The binder covers a mostly helical face of a bacterial DUF6922 domain-containing protein, where aromatic and aliphatic side chains lie among charged ones and a short loop joins the helices.

Target sequence: MPEKMYALFWEYDPQTLSLDRDRDLIIGRVLSAAGWDGVRWLLSEFGESALTEWILRSRGKNLSPPRLRFWELVLSLPRSRVDEWLSEPGRKIWEERTAS

The binder is an antibody Fv, with the starting sequence: VH: DVQLQESGPSLVKPSQTLSLTCSVTGDSISLHAWSWIRKFPGNRLEYMGYVDADGDTYYNPSLKSRISITRDTSKNQYYLDLNSVTTEDTATYYCANLQRGYWGQGTLVTVSA VL: DIVLTQSPATLSVTPGNSVSLSCRASQSVEQLLHWYQQKSHESPRLLIKYADMRESGIPSRFSGSGSGTDFTLSINSVETEDFGMYFCQQFFSEPPTFGGGTKLEIK

Folding the sequences together gives this model.
């Protein structure tokens, strides 16, 4: 994991994180919070297919609406699925909490 | 390797429906979004629309009332229908997976009486 | 629709020299911009993804830069096989749109 990503993992010692063991944590955090350096890193490290599979499996959990729309474009996710995920009641509660 | 190939008539009369087939080998069409793009005389490219992995479609508003994109996953093919064509629809038509950068060879369709 | 304006329309270059091709967007597309090459009677070939990520198999003499509204495709030490049309394409906003192209001519 590049040192540029370490700030996203402030609650961990980043050098103890493993791409094998902590894959879901690393992908999820970088997808949700990173700038273009992180976007490039995810695409080059994991590839579009693996990132697509991860987001479909997670249903975009913990991604803000703008972030999820961004990855919809980059990964060509089915629009109707992203629309469904964004309309789920539990997500509205999350959005209100983070919008303050 | 992924290959796309357009097929269909090269000449269509005005007011008819232009119908093209894209045959895909090396990948499953049910896993990605697949597009139609056309190139007019003078090299202007126009995005026409796509069918996605769930079978849902997007159409360029400029074509919305005239365009239909469908697929047959058992044949690994997807299709373009463009209704009520005029001579202004004369173009080279491409099928493509734009995200992955795969394009067919293109097929010239001339609309003429 | 987002308009992509490419300049110059035609660029004549002696092989071995370097060139830069411009693409400007009417509003920000962030980095959601691709560059394509199209030679006569061939399909478009993806060169650069996301403004600056060179596609696999593309020679290192091709590079891209920019973000927002101003983008550049650079070709260092142009070779005779590089002549043809070059297009930029955005997919930030639907519909995806293409630039009008730059024709690269090699003397």

Numbering is sequential along each chain. Residues marked heavy or light belong to the binder, and all others to the target. Every structure and outcome here comes from computation, and nothing was measured in the laboratory. Each trial is compared with the baseline, the best design up to that point.

Trial 1 introduces light Q31P/E94D. Light Gln31, in CDR-L1, rests against Trp36 and hydrogen-bonds to Arg40, while light Glu94, in CDR-L3, forms a salt bridge with Arg79. The calculation disfavors the pair. Proline keeps the Trp36 contact without the hydrogen bond, and the shorter aspartate loses Arg79. Either loss could contribute.

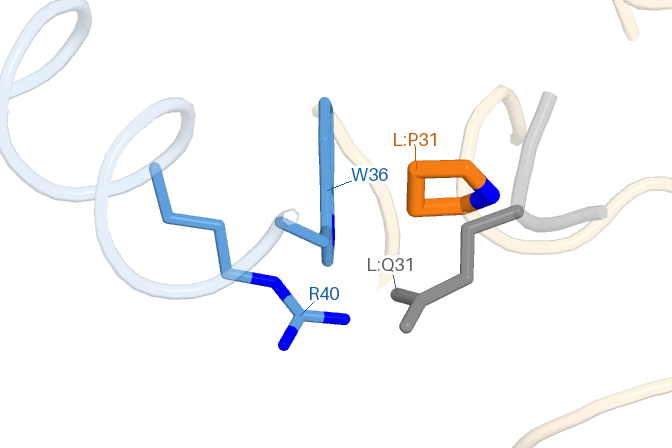
Light Q31P beside Trp36 and Arg40, with the old side chain gray, the new one orange and target residues blue. Here and below, any dashes link polar atoms that lie close in one sampled model; the text counts only contacts that most of the models share.

Trial 2, light D52E/M53V, alters CDR-L2, where light Asp52 pairs with Arg40 and light Met53 lies against Leu43. The modelled interface deteriorates sharply. The binder can no longer be placed with confidence, so there are no reliable contacts to explain the loss.

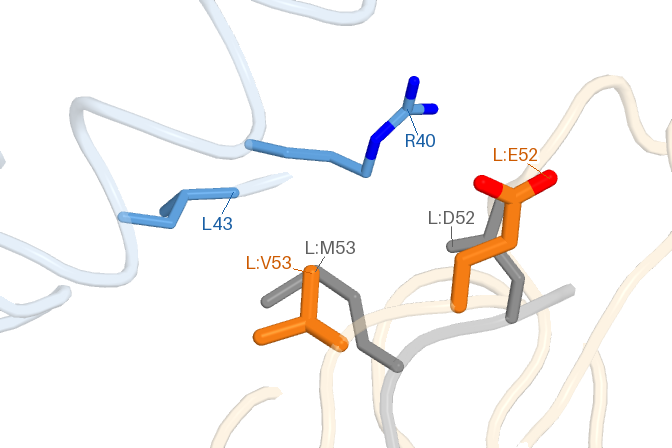
Light D52E/M53V with Arg40 and Leu43.

Trial 3 makes heavy S30T/A53M. Heavy Ser30 has no stable target contact, and heavy Ala53, in CDR-H2, only grazes Pro78. This design ranks higher, and both mutations enter the baseline. Threonine stays off the target, whereas the long, flexible methionine reaches Leu56 and Pro78. That nonpolar contact is the likelier cause, although neither mutation is tested alone.

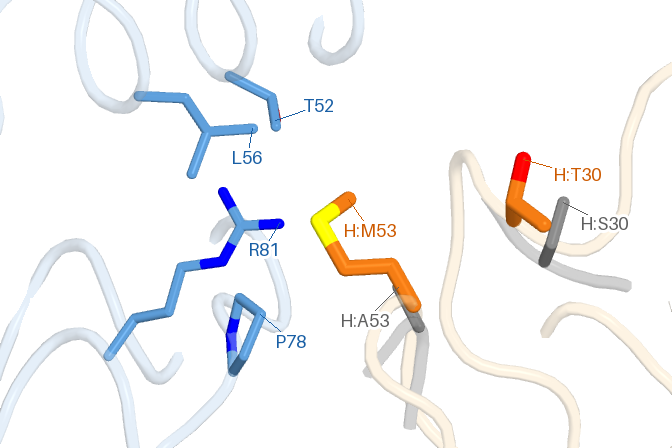
Heavy S30T/A53M with Thr52, Leu56, Pro78 and Arg81.

Trial 4, light Q31R/E94D, returns to the glutamine on Trp36 and Arg40 and the glutamate on Arg79. The ranking is essentially unchanged, and the baseline stays. Light Arg31 still lies against Trp36 but brings a positive charge near Arg40, and light Asp94 only brushes Arg79. The contacts do not explain why this is tolerated.

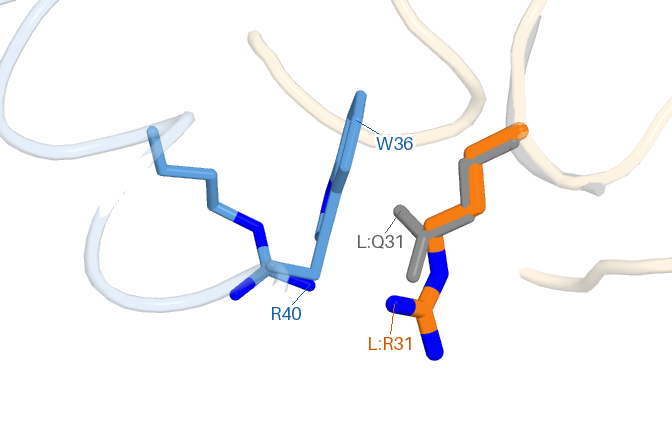
Light Q31R beside Trp36 and Arg40.

In trial 5, light Q31L/E94D replaces the same partners of Trp36, Arg40 and Arg79. The result is a predicted loss. Leucine touches Trp36 but cannot hydrogen-bond to Arg40, and aspartate again loses Arg79. Since trial 4 shares light E94D, the comparison suggests that light position 31 is better served by a side chain with some polar character.

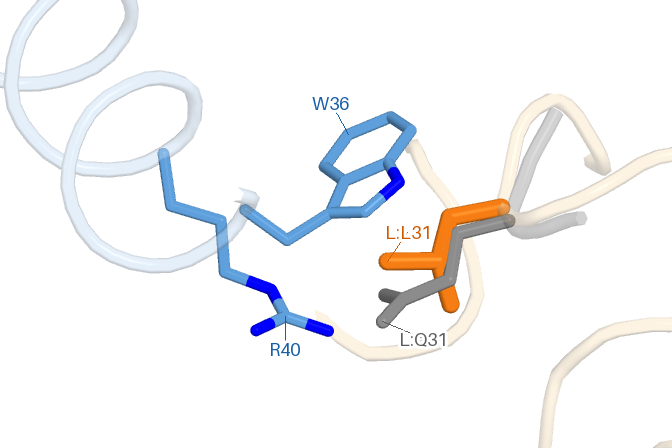
Light Q31L beside Trp36 and Arg40.

Trial 6 combines heavy M53L with light E30I. The methionine spans Leu56 and Pro78, and the glutamate just skims Trp36 and Phe70. The combination ranks lower. Light Ile30 settles against Phe70, but heavy Leu53 keeps only Pro78, and light Tyr50 loses a hydrogen bond to the Val74 backbone. Branched leucine may lack the reach needed for Leu56.

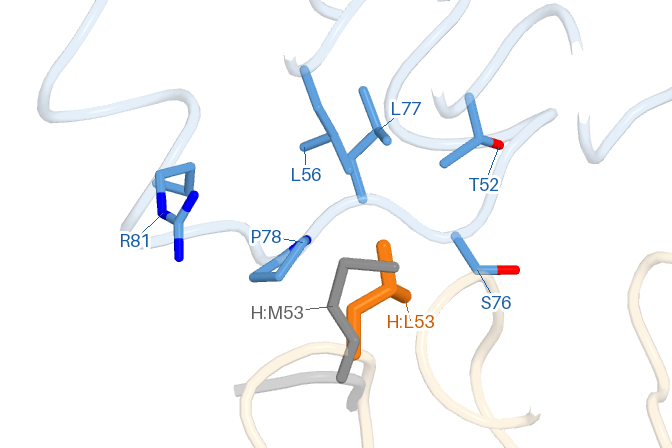
Heavy M53L among Thr52, Leu56, Ser76, Leu77, Pro78 and Arg81.

Trial 7 tests light L32D/D52Y. Light Leu32 contacts Trp36 and Leu73, and light Asp52 lies against Arg40 in a salt bridge. The change is predicted to weaken binding. The binder adopts a different pose, with light Asp32 pairing with Lys61 and light Tyr52 meeting Arg29 and hydrogen-bonding to Ser32. Placing a charge on a hydrophobic patch while removing the partner of Arg40 probably undermines the original pose.

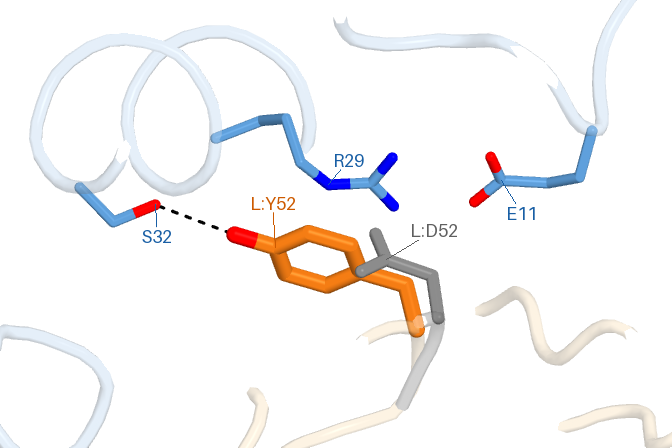
Light D52Y with Glu11, Arg29 and Ser32, the old binder overlaid on the new pose.

Trial 8 pairs heavy D54E with light E30V. Heavy Asp54 touches Pro78 and forms a salt bridge with Arg81, while light Glu30 lies at the fringe of Trp36 and Phe70. A large predicted loss follows. Heavy Glu54 retains the aspartate's contacts, but neighboring heavy Met53 loses Leu56, and light Val30 makes no lasting contact. These modest differences do not fully account for the drop.

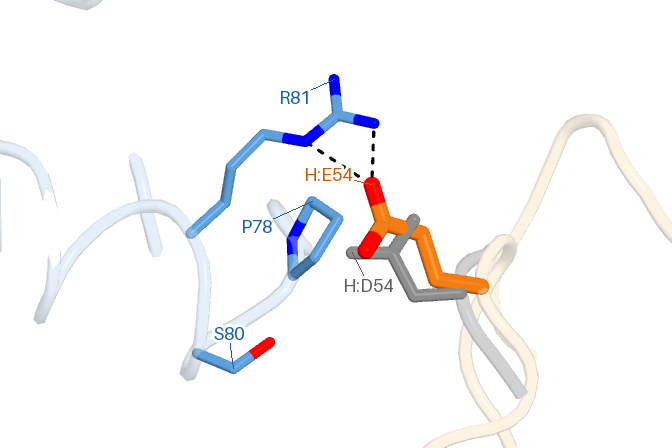
Heavy D54E beside Pro78, Ser80 and Arg81.

Trial 9 makes light Q31H/E55A, replacing the glutamine that contacts Trp36 and Arg40 and a glutamate with no stable target contact. The modelled interface improves, and both mutations are carried forward. Histidine lies against Trp36 without the Arg40 hydrogen bond, alanine stays off the target, and light Leu32 loses Trp36. A polar ring may suit the tryptophan, but the contacts offer no clear explanation, and light E55A could also contribute.

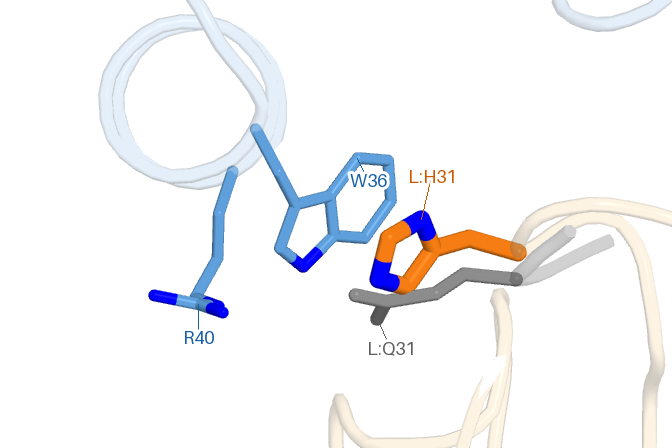
Light Q31H beside Trp36 and Arg40.

Trial 10 combines heavy D56G with light E94D. Heavy Asp56 hydrogen-bonds to Ser80, and light Glu94 pairs with Arg79. The calculation shows no clear preference, so the baseline is retained. Glycine gives up Ser80, while light Asp94 this time holds the Arg79 salt bridge. The Ser80 hydrogen bond appears dispensable.

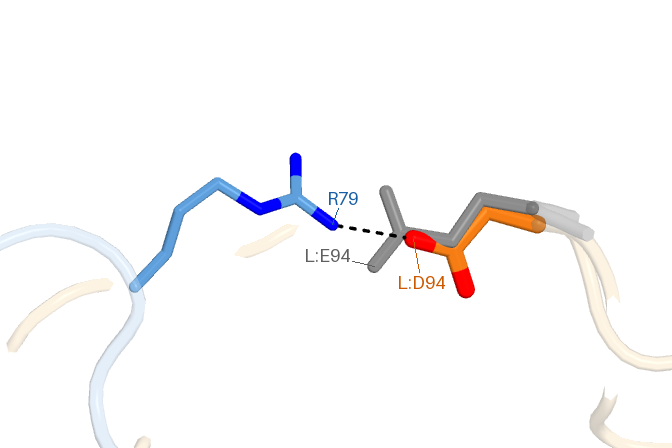
Light E94D beside Arg79.

Trial 11, heavy D52Y/Q99M, changes an aspartate against Pro78 and a CDR-H3 glutamine against Leu75. The design ranks far lower. Tyrosine contacts Leu77 and Pro78, while methionine leaves Leu75 and only grazes Val74 and Ser76. The bulkier ring may crowd the target's loop, or the lost Leu75 contact may matter.

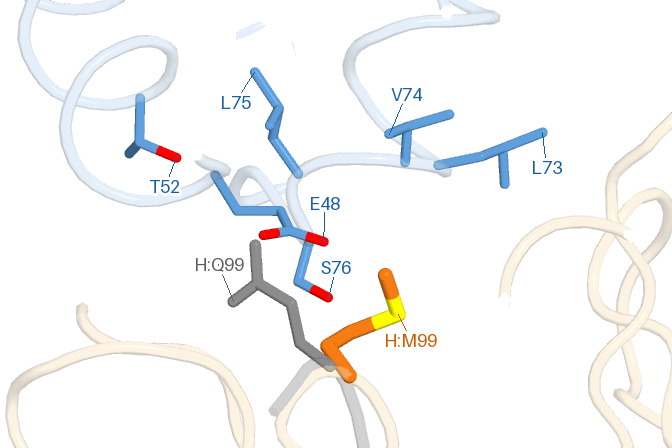
Heavy Q99M among Glu48, Thr52, Leu73, Val74, Leu75 and Ser76.

In trial 12, light H31Y/K49M replaces the histidine on Trp36 and a framework lysine that forms a salt bridge with Glu48. This pair is disfavored by the calculation. Tyrosine keeps Trp36, light Leu32 regains it, and light Asp52 fits more closely against Arg40, but light Met49 makes no stable contact. Losing the charge opposite Glu48 is a plausible cause, though the tyrosine may share responsibility.

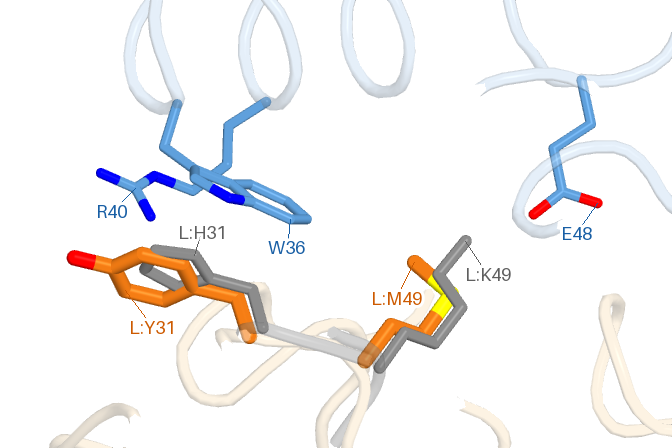
Light H31Y/K49M with Trp36, Arg40 and Glu48.

Trial 13 introduces heavy Y50D with light M53W. Heavy Tyr50 brushes Arg79, and light Met53 lies across Arg40, Leu43 and Ser44. The predicted effect is about neutral, and neither mutation is kept. Tryptophan covers the same residues, heavy Asp50 forms a salt bridge with Arg79, and heavy Tyr58 also meets that arginine. However, heavy Met53 loses Leu56, and light Lys49 and light Tyr50 both release Glu48, so gains and losses may cancel.

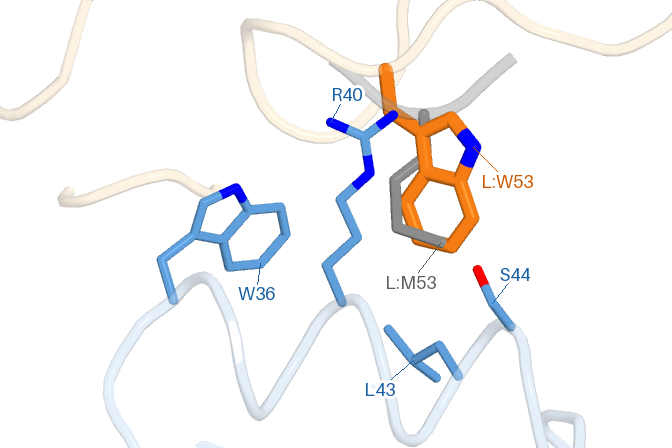
Light M53W with Trp36, Arg40, Leu43 and Ser44.

Trial 14 joins heavy M53L to light Y50P. The methionine contacts Leu56 and Pro78. The tyrosine nestles among Trp36, Leu43 and Val74 and hydrogen-bonds to Glu48 and the Val74 backbone. The calculation strongly disfavors this design. Leucine again keeps only Pro78, proline keeps only Trp36, and light Met53 loses Ser44. The drop exceeds that in trial 6, which shares heavy M53L, suggesting that the tyrosine's ring and hydroxyl matter.

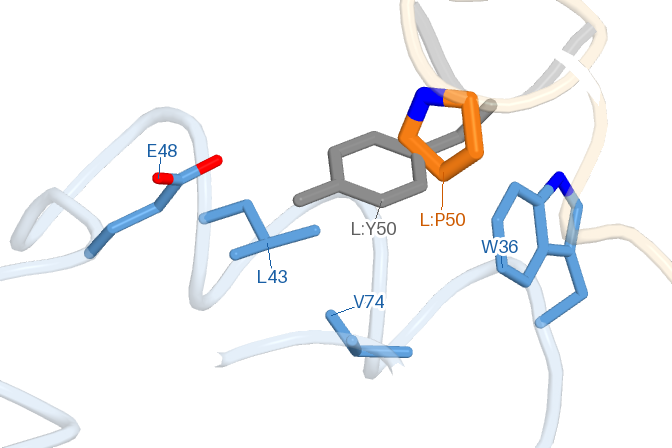
Light Y50P with Trp36, Leu43, Glu48 and Val74.

Trial 15, light M53D/E94W, replaces the methionine on Arg40, Leu43 and Ser44 and the glutamate paired with Arg79. It is predicted to weaken binding greatly. Neither new residue holds a target contact. Aspartate is probably too short and polar to cover Leu43, and tryptophan offers Arg79 no opposite charge.

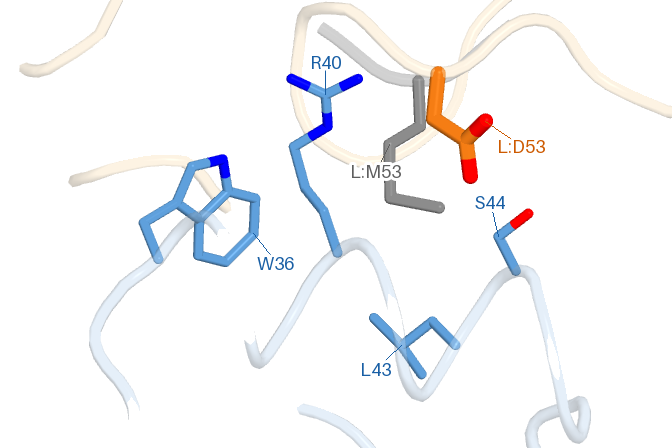
Light M53D with Trp36, Arg40, Leu43 and Ser44.

The best design is that of trial 9, carrying heavy S30T/A53M and light Q31H/E55A. It ranks far above the start, and its predicted interface is moderately confident.

Final sequence: VH: DVQLQESGPSLVKPSQTLSLTCSVTGDSITLHAWSWIRKFPGNRLEYMGYVDMDGDTYYNPSLKSRISITRDTSKNQYYLDLNSVTTEDTATYYCANLQRGYWGQGTLVTVSA VL: DIVLTQSPATLSVTPGNSVSLSCRASQSVEHLLHWYQQKSHESPRLLIKYADMRASGIPSRFSGSGSGTDFTLSINSVETEDFGMYFCQQFFSEPPTFGGGTKLEIK

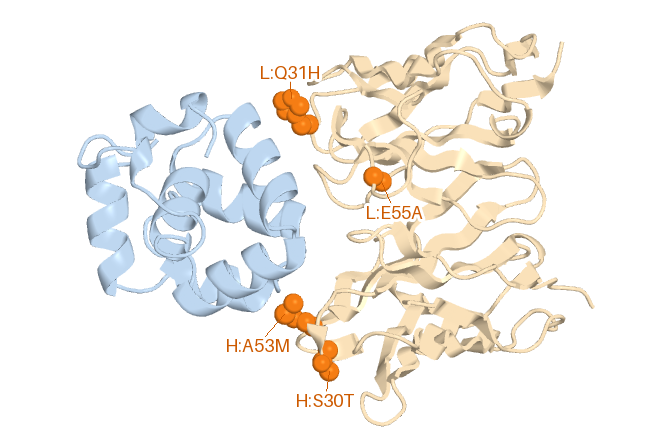
The final complex, with the target pale blue, the binder pale orange and side chains that differ from the start as orange spheres.

Although all mutations were tested in pairs, the predictions favor a consistent arrangement. The hydrophobic surface of Trp36, Leu43, Leu73 and Val74 is covered by light Tyr50, light Leu32, light Phe91, a polar ring such as histidine at light 31, and a long or large nonpolar side chain at light 53. Methionine at heavy 53 spans Leu56 and Pro78, with heavy Asp52 also on Pro78 and heavy Gln99 on Leu75. Around these, opposite charges meet: light Asp52 with Arg40, light Lys49 with Glu48, heavy Asp54 with Arg81, and an acid at light 94 with Arg79.

The predictions argue against acids at light 32 or 53, shorter side chains at either chain's position 53, proline or leucine at light 31, and proline at light 50. They also call for caution in enlarging the aspartates at light 52, heavy 52 and heavy 54, even to glutamate where that was tried.